Student: The target is a thermonuclease family protein from Shewanella.

Target sequence: MMSSASTSLLSPIACIWVLQLFSISSQSLAVTQPHVTVSQVVSIYDGDSITVNVDEWPPFLGEKITVRVKGIDTPELRGKCDMEIQQARMAKQFTVSKVRNANIITLSGIERGKYFRVIADVSLDGVDLGDLLLNAGLAIPYNGEKKPDWCK

Starting nanobody: QVQLVESGGGLVQPGGSLRLSCAASGFTSSIKAMAWFRQAPGKEREGVSWLFIREDFTTYVDSVKDRFTISRHNANNTVYLQMNMLKPEDTAIYYCAASDKSLIAPSSSKFAYWGQGTQVTVSS

Predicted structure:
């Protein structure tokens, strides 16, 4: 009867287990987006686009910046039909009315847009302009999907 | 479920004024917008003025801007159209309309409730 004391063969298995237990648990820190105060409203192009000054920013960034209201779309002022154009005018006049009556305007959730525009949440005295437009039925939710046919 | 009754139409000379009223009854708490439309003989019905109730926002078609004023008296669910500096071109049947929909467009197709209309005639 060959009794082999092969107990020395168990050591290599223990080393393998130590190397496999490392997992990186990544937790994203919750980051509150910075808020910036609009210093001046320069112009309002349509329901979802305004031009502002932000004096807190360097002039090459903060002067006459175009802000696109995040997450919504309004009809185009140069739309394909009279219905779209009328809806765009209504949305524009709504944004003009709300912006003119606001004392404090802030931008948050700021993203870089195309053509030196910014995309942001626009707050009017603590009330989100995008939500005001949506609740009035003058905008739709939009994140780059297919745009609606405002003419139908 | 919502009934609208217009009043205040009539005959007036050019440059005159009229005030239209629209009394709403029934389940009026669902109404989100009210509007005035008009239809001249041989023409399509067109929007004149809109009032967004929750938003406290009013707007007008360009042809009546600065002459017409839409307003609402909250206590009695009545909407008014004050029409000043009336012109022969303002001659039409005027309709009150209401919407309970979240997406409101200027088109008549977006308004579910209609009055029977009131005639406005502007002639010398």
């Amino acid at each position: 009867m060959m009794s082999s004391a092969s107990t020395s063969l168990l050591s290599p298995i223990a080393c393998i287990w130590v190397l496999q237990l490392f997992s990186i648990s990544s937790q994203s820190l919750a980051v509150t987006q910075p808020h910036v105060t609009v210093s001046q409203v320069v112009s309002i192009y349509d329901g979802d686009s305004i031009t502002v000054n932000v004096d807190e920013w360097p002039p090459f960034l903060g002067e006459k910046i175009t802000v696109r209201v995040k997450g919504i779309d309004t009809p185009e002022l140069r739309g394909k039909c009279d219905m779209e154009i009328q809806q765009a005018r209504m949305a524009k006049q709504f944004t003009v009315s709300k912006v003119r009556n606001a004392n404090i305007i802030t931008l948050s959730g700021i993203e870089r847009g195309k053509y030196f525009r910014v995309i942001a949440d626009v707050s009017l005295d603590g009330v989100d302009l995008g939500d005001l437009l949506l609740n009035a039925g003058l905008a739709i939710p939009y994140n780059g999907e297919k745009k609606p046919d405002w003419c139908k | 479920q919502v009934q609208l009754v217009e009043s205040g139409g009539g005959l007036v000379q050019p440059g005159g004024s009229l005030r239209l009223s629209c009394a709403a009854s029934g389940f009026t708490s669902s109404i989100k917008a009210m509007a005035w439309f008009r239809q001249a003989p041989g023409k399509e019905r067109e929007g004149v003025s809109w009032l967004f109730i929750r938003e406290d926002f009013t707007t007008y078609v360009d042809s009546v801007k600065d002459r017409f004023t839409i307003s609402r008296h909250n206590a009695n669910n009545t909407v008014y159209l004050q029409m000043n500096m009336l012109k022969p071109e303002d001659t039409a049947i005027y309709y009150c309309a209401a919407s309970d929909k979240s997406l409101i467009a200027p088109s008549s197709s977006k308004f579910a409730y209609w009055g029977q209309g009131t005639q406005v005639t502007v002639s010398s």

Tutor: All structures and binding effects here are predictions, drawn from computer-built interfaces rather than measurements.

Student: Numbering each chain sequentially, what comes of tyrosine in place of Glu55 in the nanobody's CDR2, with glutamine in place of Ser102 in CDR3?

Tutor: Predicted binding is far weaker. Glu55 lies against the target's Phe94 and Ala136, hydrogen-bonding to the Ala136 backbone and, through its own backbone, to Lys98. Ser102 pairs backbones with the target's Gly137. The variant has no reliable placement, and neither edit can be singled out.

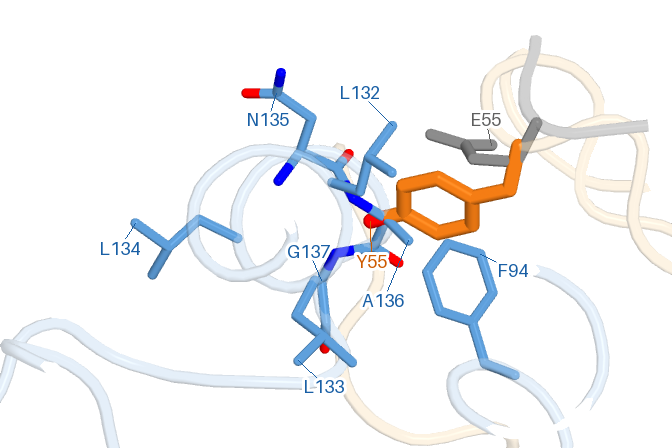
Tyrosine in place of Glu55, overlaid on the earlier pose near Phe94 and Ala136, with the old side chain gray, the new one orange and target residues blue. Throughout, dashed lines are the polar contacts of just the one model drawn; only those that persist from model to model count as bonds in the text.

Student: And tryptophan in place of Phe52, in CDR2, with arginine in place of Ser102?

Tutor: The calculation strongly disfavors the pair. Phe52 rests on a hydrophobic patch of the target, made of Met90, Ala136 and Leu138. Both replacements are bulkier and may crowd the interface, but no dependable pose emerges to show it.

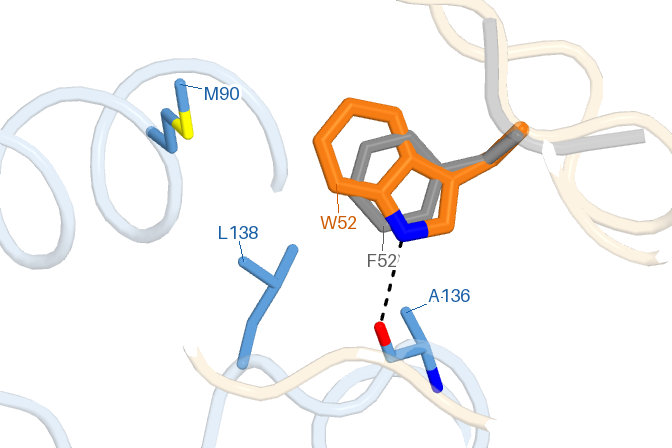
Tryptophan in place of Phe52, with the target's Met90, Ala136 and Leu138.

Student: What about tryptophan in place of Phe57, also in CDR2?

Tutor: It is expected to reduce affinity greatly. Phe57 lies along a target helix, on Gln93, Phe94 and Ser97. With tryptophan the pose becomes uncertain, so perhaps that surface cannot accommodate the larger ring.

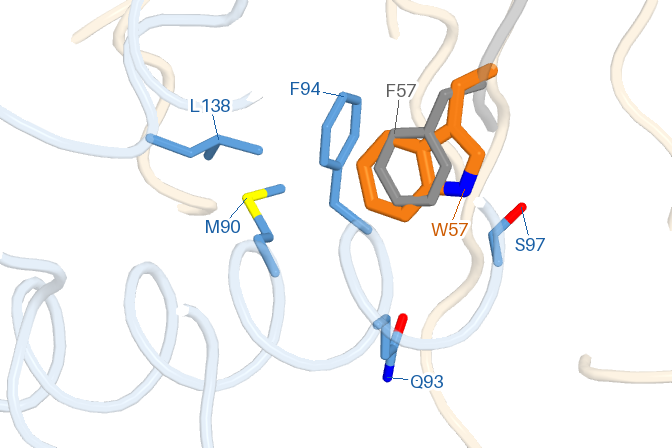
Tryptophan in place of Phe57, with the target's Gln93, Phe94 and Ser97.

Student: Suppose we put alanine in place of both Phe52 and Ser102.

Tutor: The modelled interaction gets weaker. Ala52 keeps no consistent contact, and Ala102 only grazes the target's Asn135, Ala136 and Gly137. The binder's Ile104 gains a backbone bond with target Ala136, while its Ala105 leaves target Gln87. Losing the ring's hydrophobic packing is a plausible cost, though the edits aren't separated.

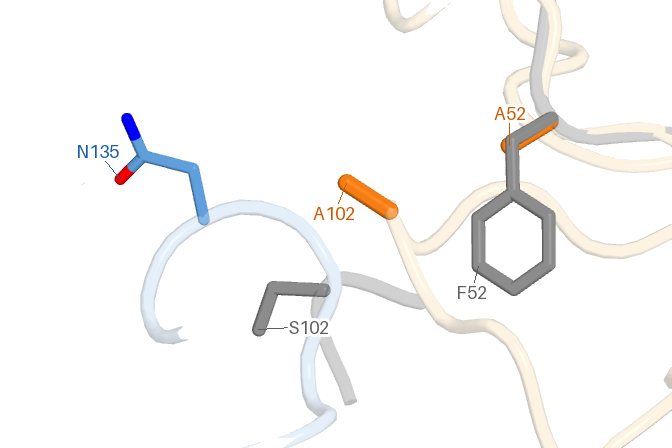
Alanine in place of Phe52 and Ser102, with the old binder overlaid on the new pose and the target's Asn135 drawn.

Student: What does aspartate in place of Ser107, in CDR3, do?

Tutor: Predicted binding is improved, and this becomes the incumbent. Ser107 sits against the target's Met83, whereas aspartate hardly reaches it, and the binder's Ala105 eases off target Gln87. These contacts don't explain the gain.

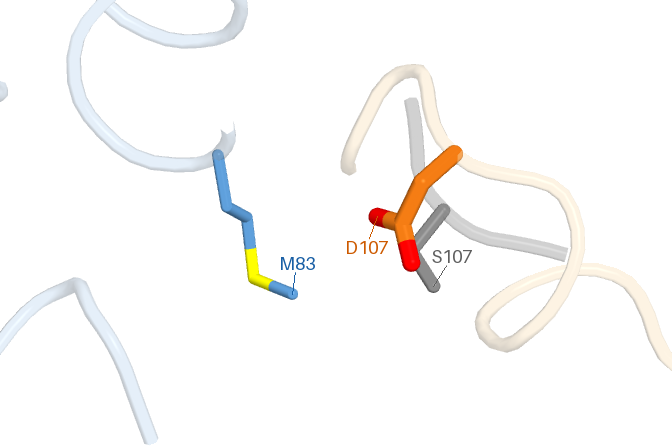
Aspartate in place of Ser107, beside the target's Met83.

Student: With Asp107 carried forward, how does leucine in place of Ile104, in CDR3, fare?

Tutor: Predicted binding is sharply reduced. In the incumbent, the Ile104 backbone hydrogen-bonds to the target's Gln87 and to the backbone of its Gly137. Leucine loses both bonds and merely brushes Ala136, Gly137 and Leu138. Moving the side chain's branch point may unsettle the loop in this sequence.

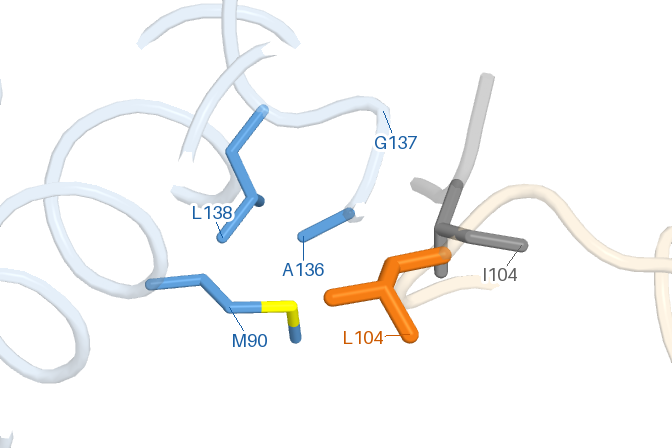
Leucine in place of Ile104, with the target's Ala136, Gly137 and Leu138.

Student: And leucine in place of Ile104 together with arginine in place of Leu103?

Tutor: This is disfavored by the calculation, though less severely. Arg103 keeps Leu103's contact with the target's Gly137 and adds a hydrogen bond to its backbone. Leu104 now nestles against the target's Phe94, Ala136 and Leu138, pairing backbones with Ala136. However, Ile104's bonds are gone and the binder's Thr59 leaves target Met90, which may offset those gains.

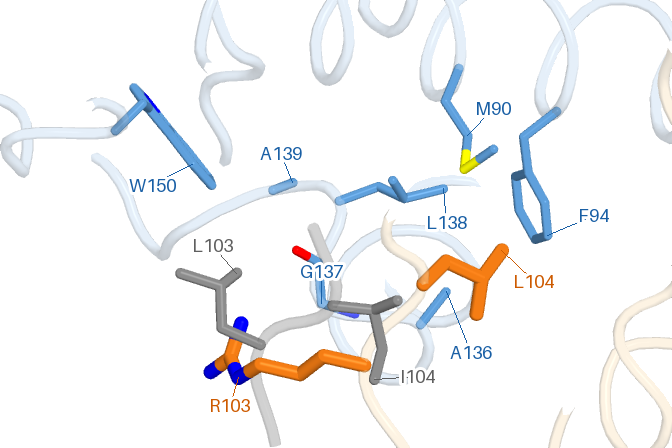
Arginine in place of Leu103 and leucine in place of Ile104, with the target's Phe94, Ala136, Gly137 and Leu138.

Student: How about leucine in place of Phe52, with valine in place of Pro106 in CDR3?

Tutor: Predicted binding is weaker. Valine keeps proline's contacts with the target's Gln86, Gln87 and Met90, adding Met83 and a bond from its backbone to Gln87. But Leu52 only skims the target's Phe94 and Ala136, and the binder's Leu103 comes off target Gly137. Lost ring packing, lost proline rigidity or both could be responsible.

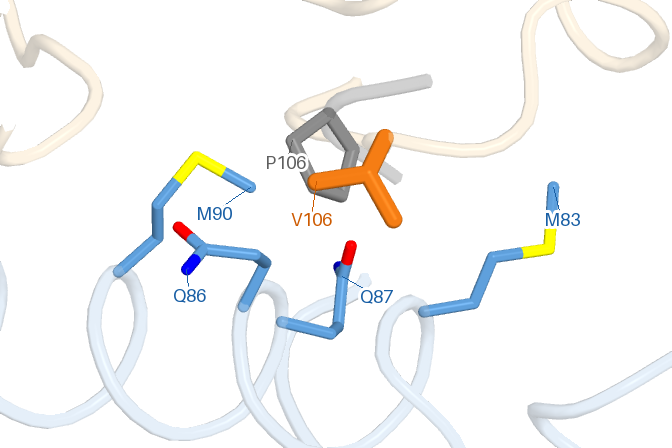
Valine in place of Pro106, with the target's Met83, Gln86, Gln87 and Met90.

Student: What happens with isoleucine in place of Pro106?

Tutor: The modelled interaction gets much weaker. Of proline's target partners, isoleucine retains only Met90. The binder's Phe57 picks up that methionine, but Trp50 loses it, and Ile104 gives up its bond to target Gln87. Proline restricts the backbone, so it probably helps hold CDR3 against this helix.

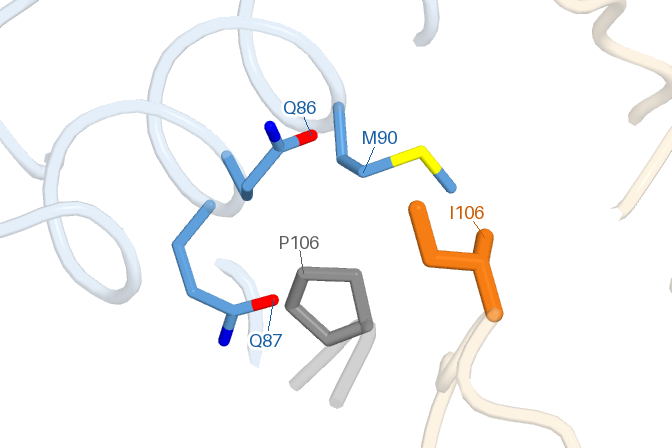
Isoleucine in place of Pro106, with the target's Gln86, Gln87 and Met90.

Student: And arginine in place of Glu55, with aspartate in place of Leu103?

Tutor: A large drop in affinity is expected. The incumbent's Glu55 contacts the target's Phe94, Ala136 and Lys98, and its Leu103 covers target Gly137. Arginine could repel the lysine, and aspartate puts charge at a nonpolar contact, but without a trustworthy pose these remain guesses.

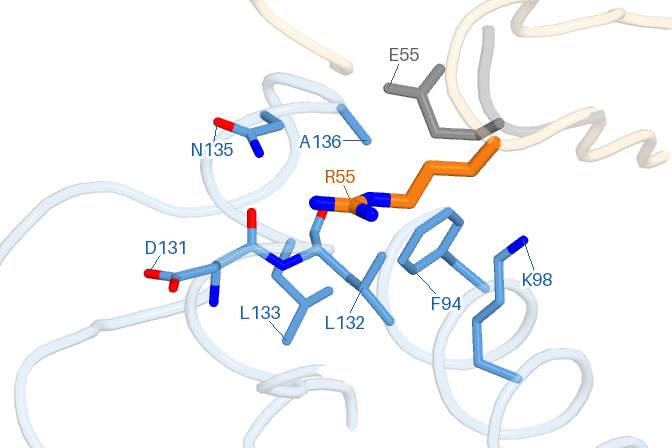
Arginine in place of Glu55, overlaid on the earlier pose near the target's Phe94, Lys98 and Ala136.

Student: What of phenylalanine in place of Trp50, in CDR2, with alanine in place of Ser102?

Tutor: Predicted binding is reduced. Phe50 still meets the target's Met90, and position 102 stays at the fringe of target Gly137. The binder's Ala105 and Pro106 even gain contact with target Gln87 and Met83, respectively. The smaller ring might cover methionine less well, but the contacts offer no clear cause.

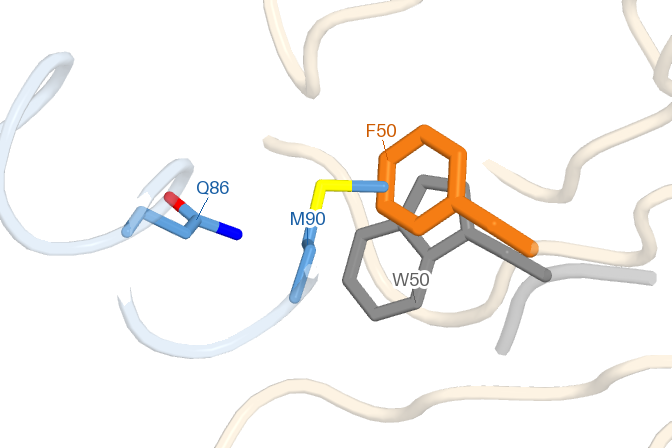
Phenylalanine in place of Trp50, with the target's Gln86 and Met90.

Student: How does phenylalanine in place of Leu103 do?

Tutor: It is heavily disfavored by the calculation. Leucine lies on the target's Gly137, while the phenylalanine variant finds no convincing pose. Glycine leaves the target's backbone exposed, and a rigid ring may fit it less readily than leucine does.

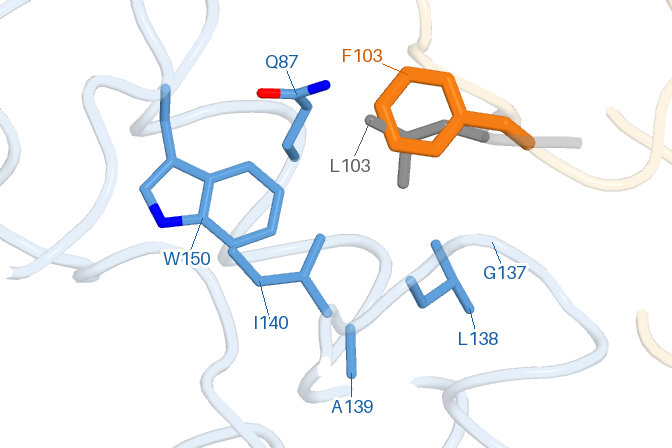
Phenylalanine in place of Leu103, with the target's Gly137, Leu138 and Trp150.

Student: And proline in place of Ala105, in CDR3?

Tutor: That edit is expected to reduce affinity. Either residue makes only glancing contact with the target's Gln87. The binder's Pro106 gains target Met83, but Ile104 loses its backbone bond to Gln87, suggesting that consecutive prolines bend the loop unhelpfully.

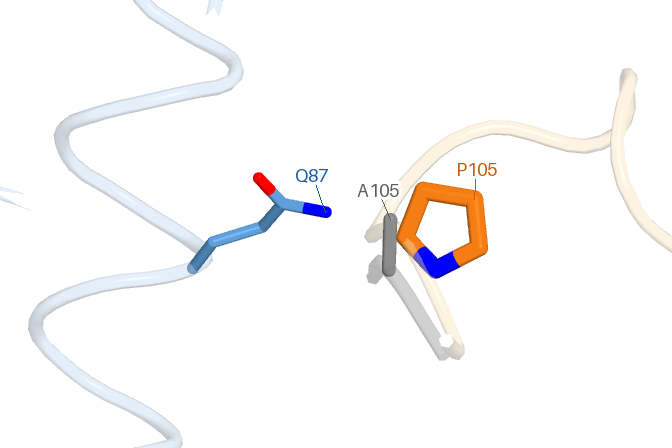
Proline in place of Ala105, beside the target's Gln87.

Student: What about tyrosine in place of Phe52?

Tutor: Predicted binding is far weaker. Phenylalanine's fit against the target's Met90, Ala136 and Leu138 gives way to an unresolved pose. Tyrosine adds only a hydroxyl, so this hydrophobic patch may lack the room or a hydrogen-bonding partner for it.

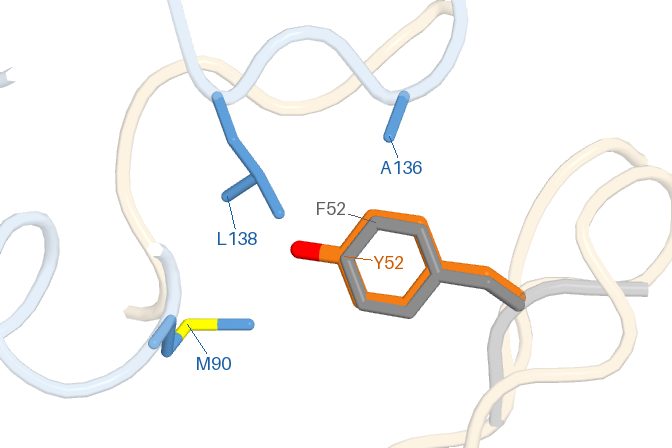
Tyrosine in place of Phe52, with the target's Met90, Ala136 and Leu138.

Student: And leucine in place of Ile104, with serine in place of Ala105?

Tutor: The modelled interaction gets stronger, making this the incumbent. Leu104 keeps the backbone bond to the target's Gln87, switches its backbone pairing from Gly137 to Ala136, and settles against Phe94, Ala136 and Leu138. Ser105 just grazes target Gln87 and Met90, and the binder's Thr59 leaves Met90.

Leucine alone is disfavored, so serine matters here, perhaps by letting the loop seat leucine while keeping the Gln87 bond. Serine's effect without leucine is unknown.

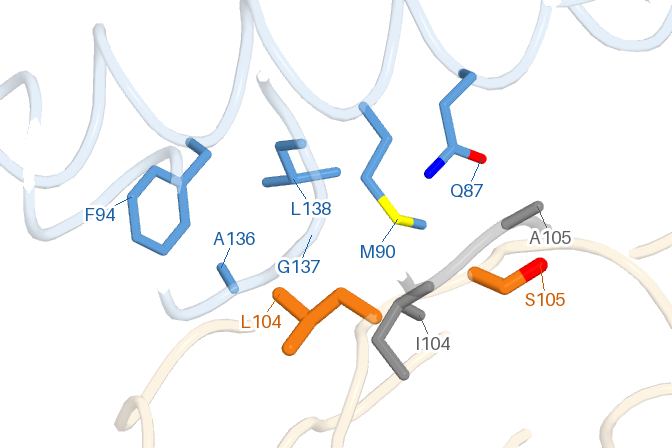
Leucine in place of Ile104 and serine in place of Ala105, with the target's Gln87, Phe94, Ala136 and Leu138.

Student: Carrying Leu104, Ser105 and Asp107, what does leucine in place of Phe52 do?

Tutor: Predicted binding is reduced. Phe52 now leans on the target's Met90, whereas leucine only brushes Phe94 and Ala136. The binder's Thr59 and Leu104 gain Met90, and its Asp62 reaches target Arg89. But Glu55 loses target Phe94 and Lys98, and Leu103 loses target Gly137. The ring seems to help position its neighbors.

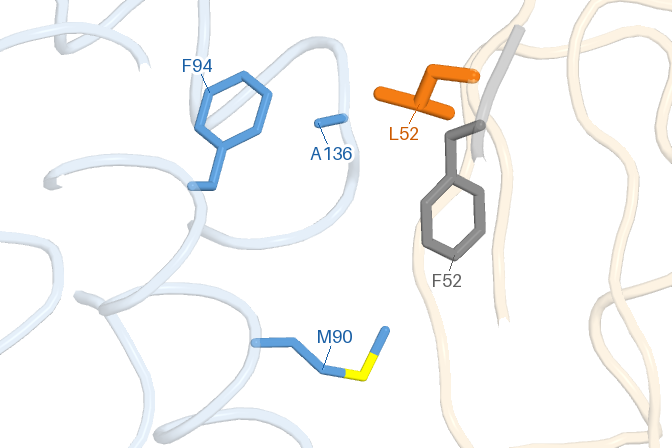
Leucine in place of Phe52, with the target's Met90, Phe94 and Ala136.

Student: And, in CDR3, arginine in place of both Lys101 and Leu103?

Tutor: The calculation disfavors them. Neither residue at 101 holds a lasting target contact, and Arg103 lies on the target's Gly137 as leucine does. The contacts leave the decline unexplained.

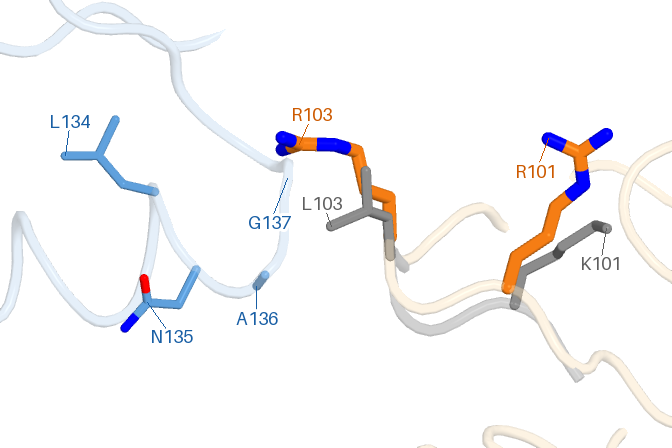
Arginine in place of Lys101 and Leu103, with the target's Asn135, Ala136 and Gly137.

Student: How does tryptophan in place of Phe57 fare on this incumbent?

Tutor: Predicted binding is again much weaker. Phenylalanine still lies on the target's Gln93, Phe94 and Ser97, and tryptophan again yields no reliable pose. The changes in CDR3 apparently do nothing to accommodate the larger ring.

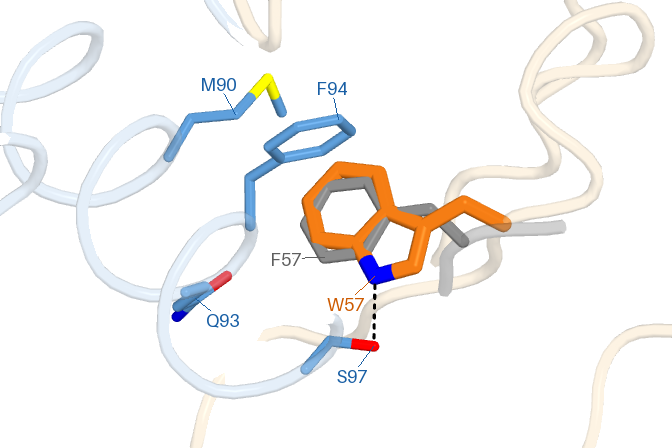
Tryptophan in place of Phe57, with the target's Met90, Gln93, Phe94 and Ser97.

Student: Which design is best overall?

Tutor: The incumbent carrying Leu104, Ser105 and Asp107. Its predicted binding is far stronger than the starting nanobody's, though confidence in the modelled interface is only moderate.

Final sequence: QVQLVESGGGLVQPGGSLRLSCAASGFTSSIKAMAWFRQAPGKEREGVSWLFIREDFTTYVDSVKDRFTISRHNANNTVYLQMNMLKPEDTAIYYCAASDKSLLSPDSSKFAYWGQGTQVTVSS

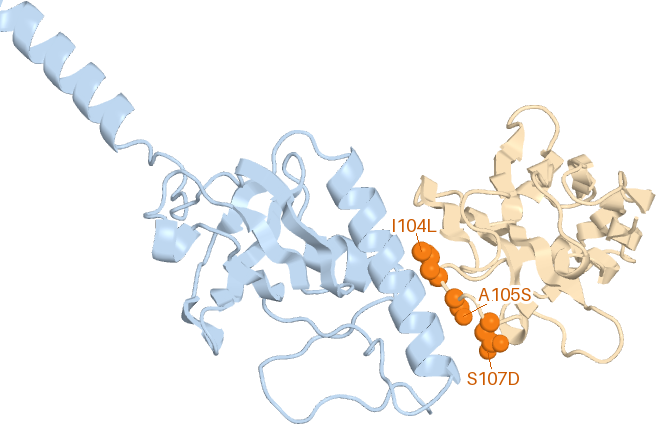
The final complex, with the target pale blue, the binder pale orange and side chains that differ from the start as orange spheres.

Student: What does this target want from a binder?

Tutor: The predictions favor closely fitted hydrophobic side chains, supported by backbone hydrogen bonds. In the binder's CDR2, that means Trp50 and Phe52 on target Met90, Phe57 along target Gln93, Phe94 and Ser97, and Glu55 by target Phe94 and Lys98.

In CDR3, they favor Leu103 on target Gly137 and a rigid Pro106 on target Gln86 and Met90. Between these, Leu104 covers the target's Phe94, Ala136 and Leu138 and bonds through its backbone to Gln87 and Ala136, but it is favored only alongside Ser105. Aspartate is preferred at 107, for reasons the contacts don't reveal.

The predictions argue against tyrosine or leucine at binder position 52, tryptophan at 57, phenylalanine at 103, proline at 105 and isoleucine at 106. Replacements at 50, 55, 101 and 102, and charges at 103, are disfavored too, but appear only alongside other edits, so that advice is less certain.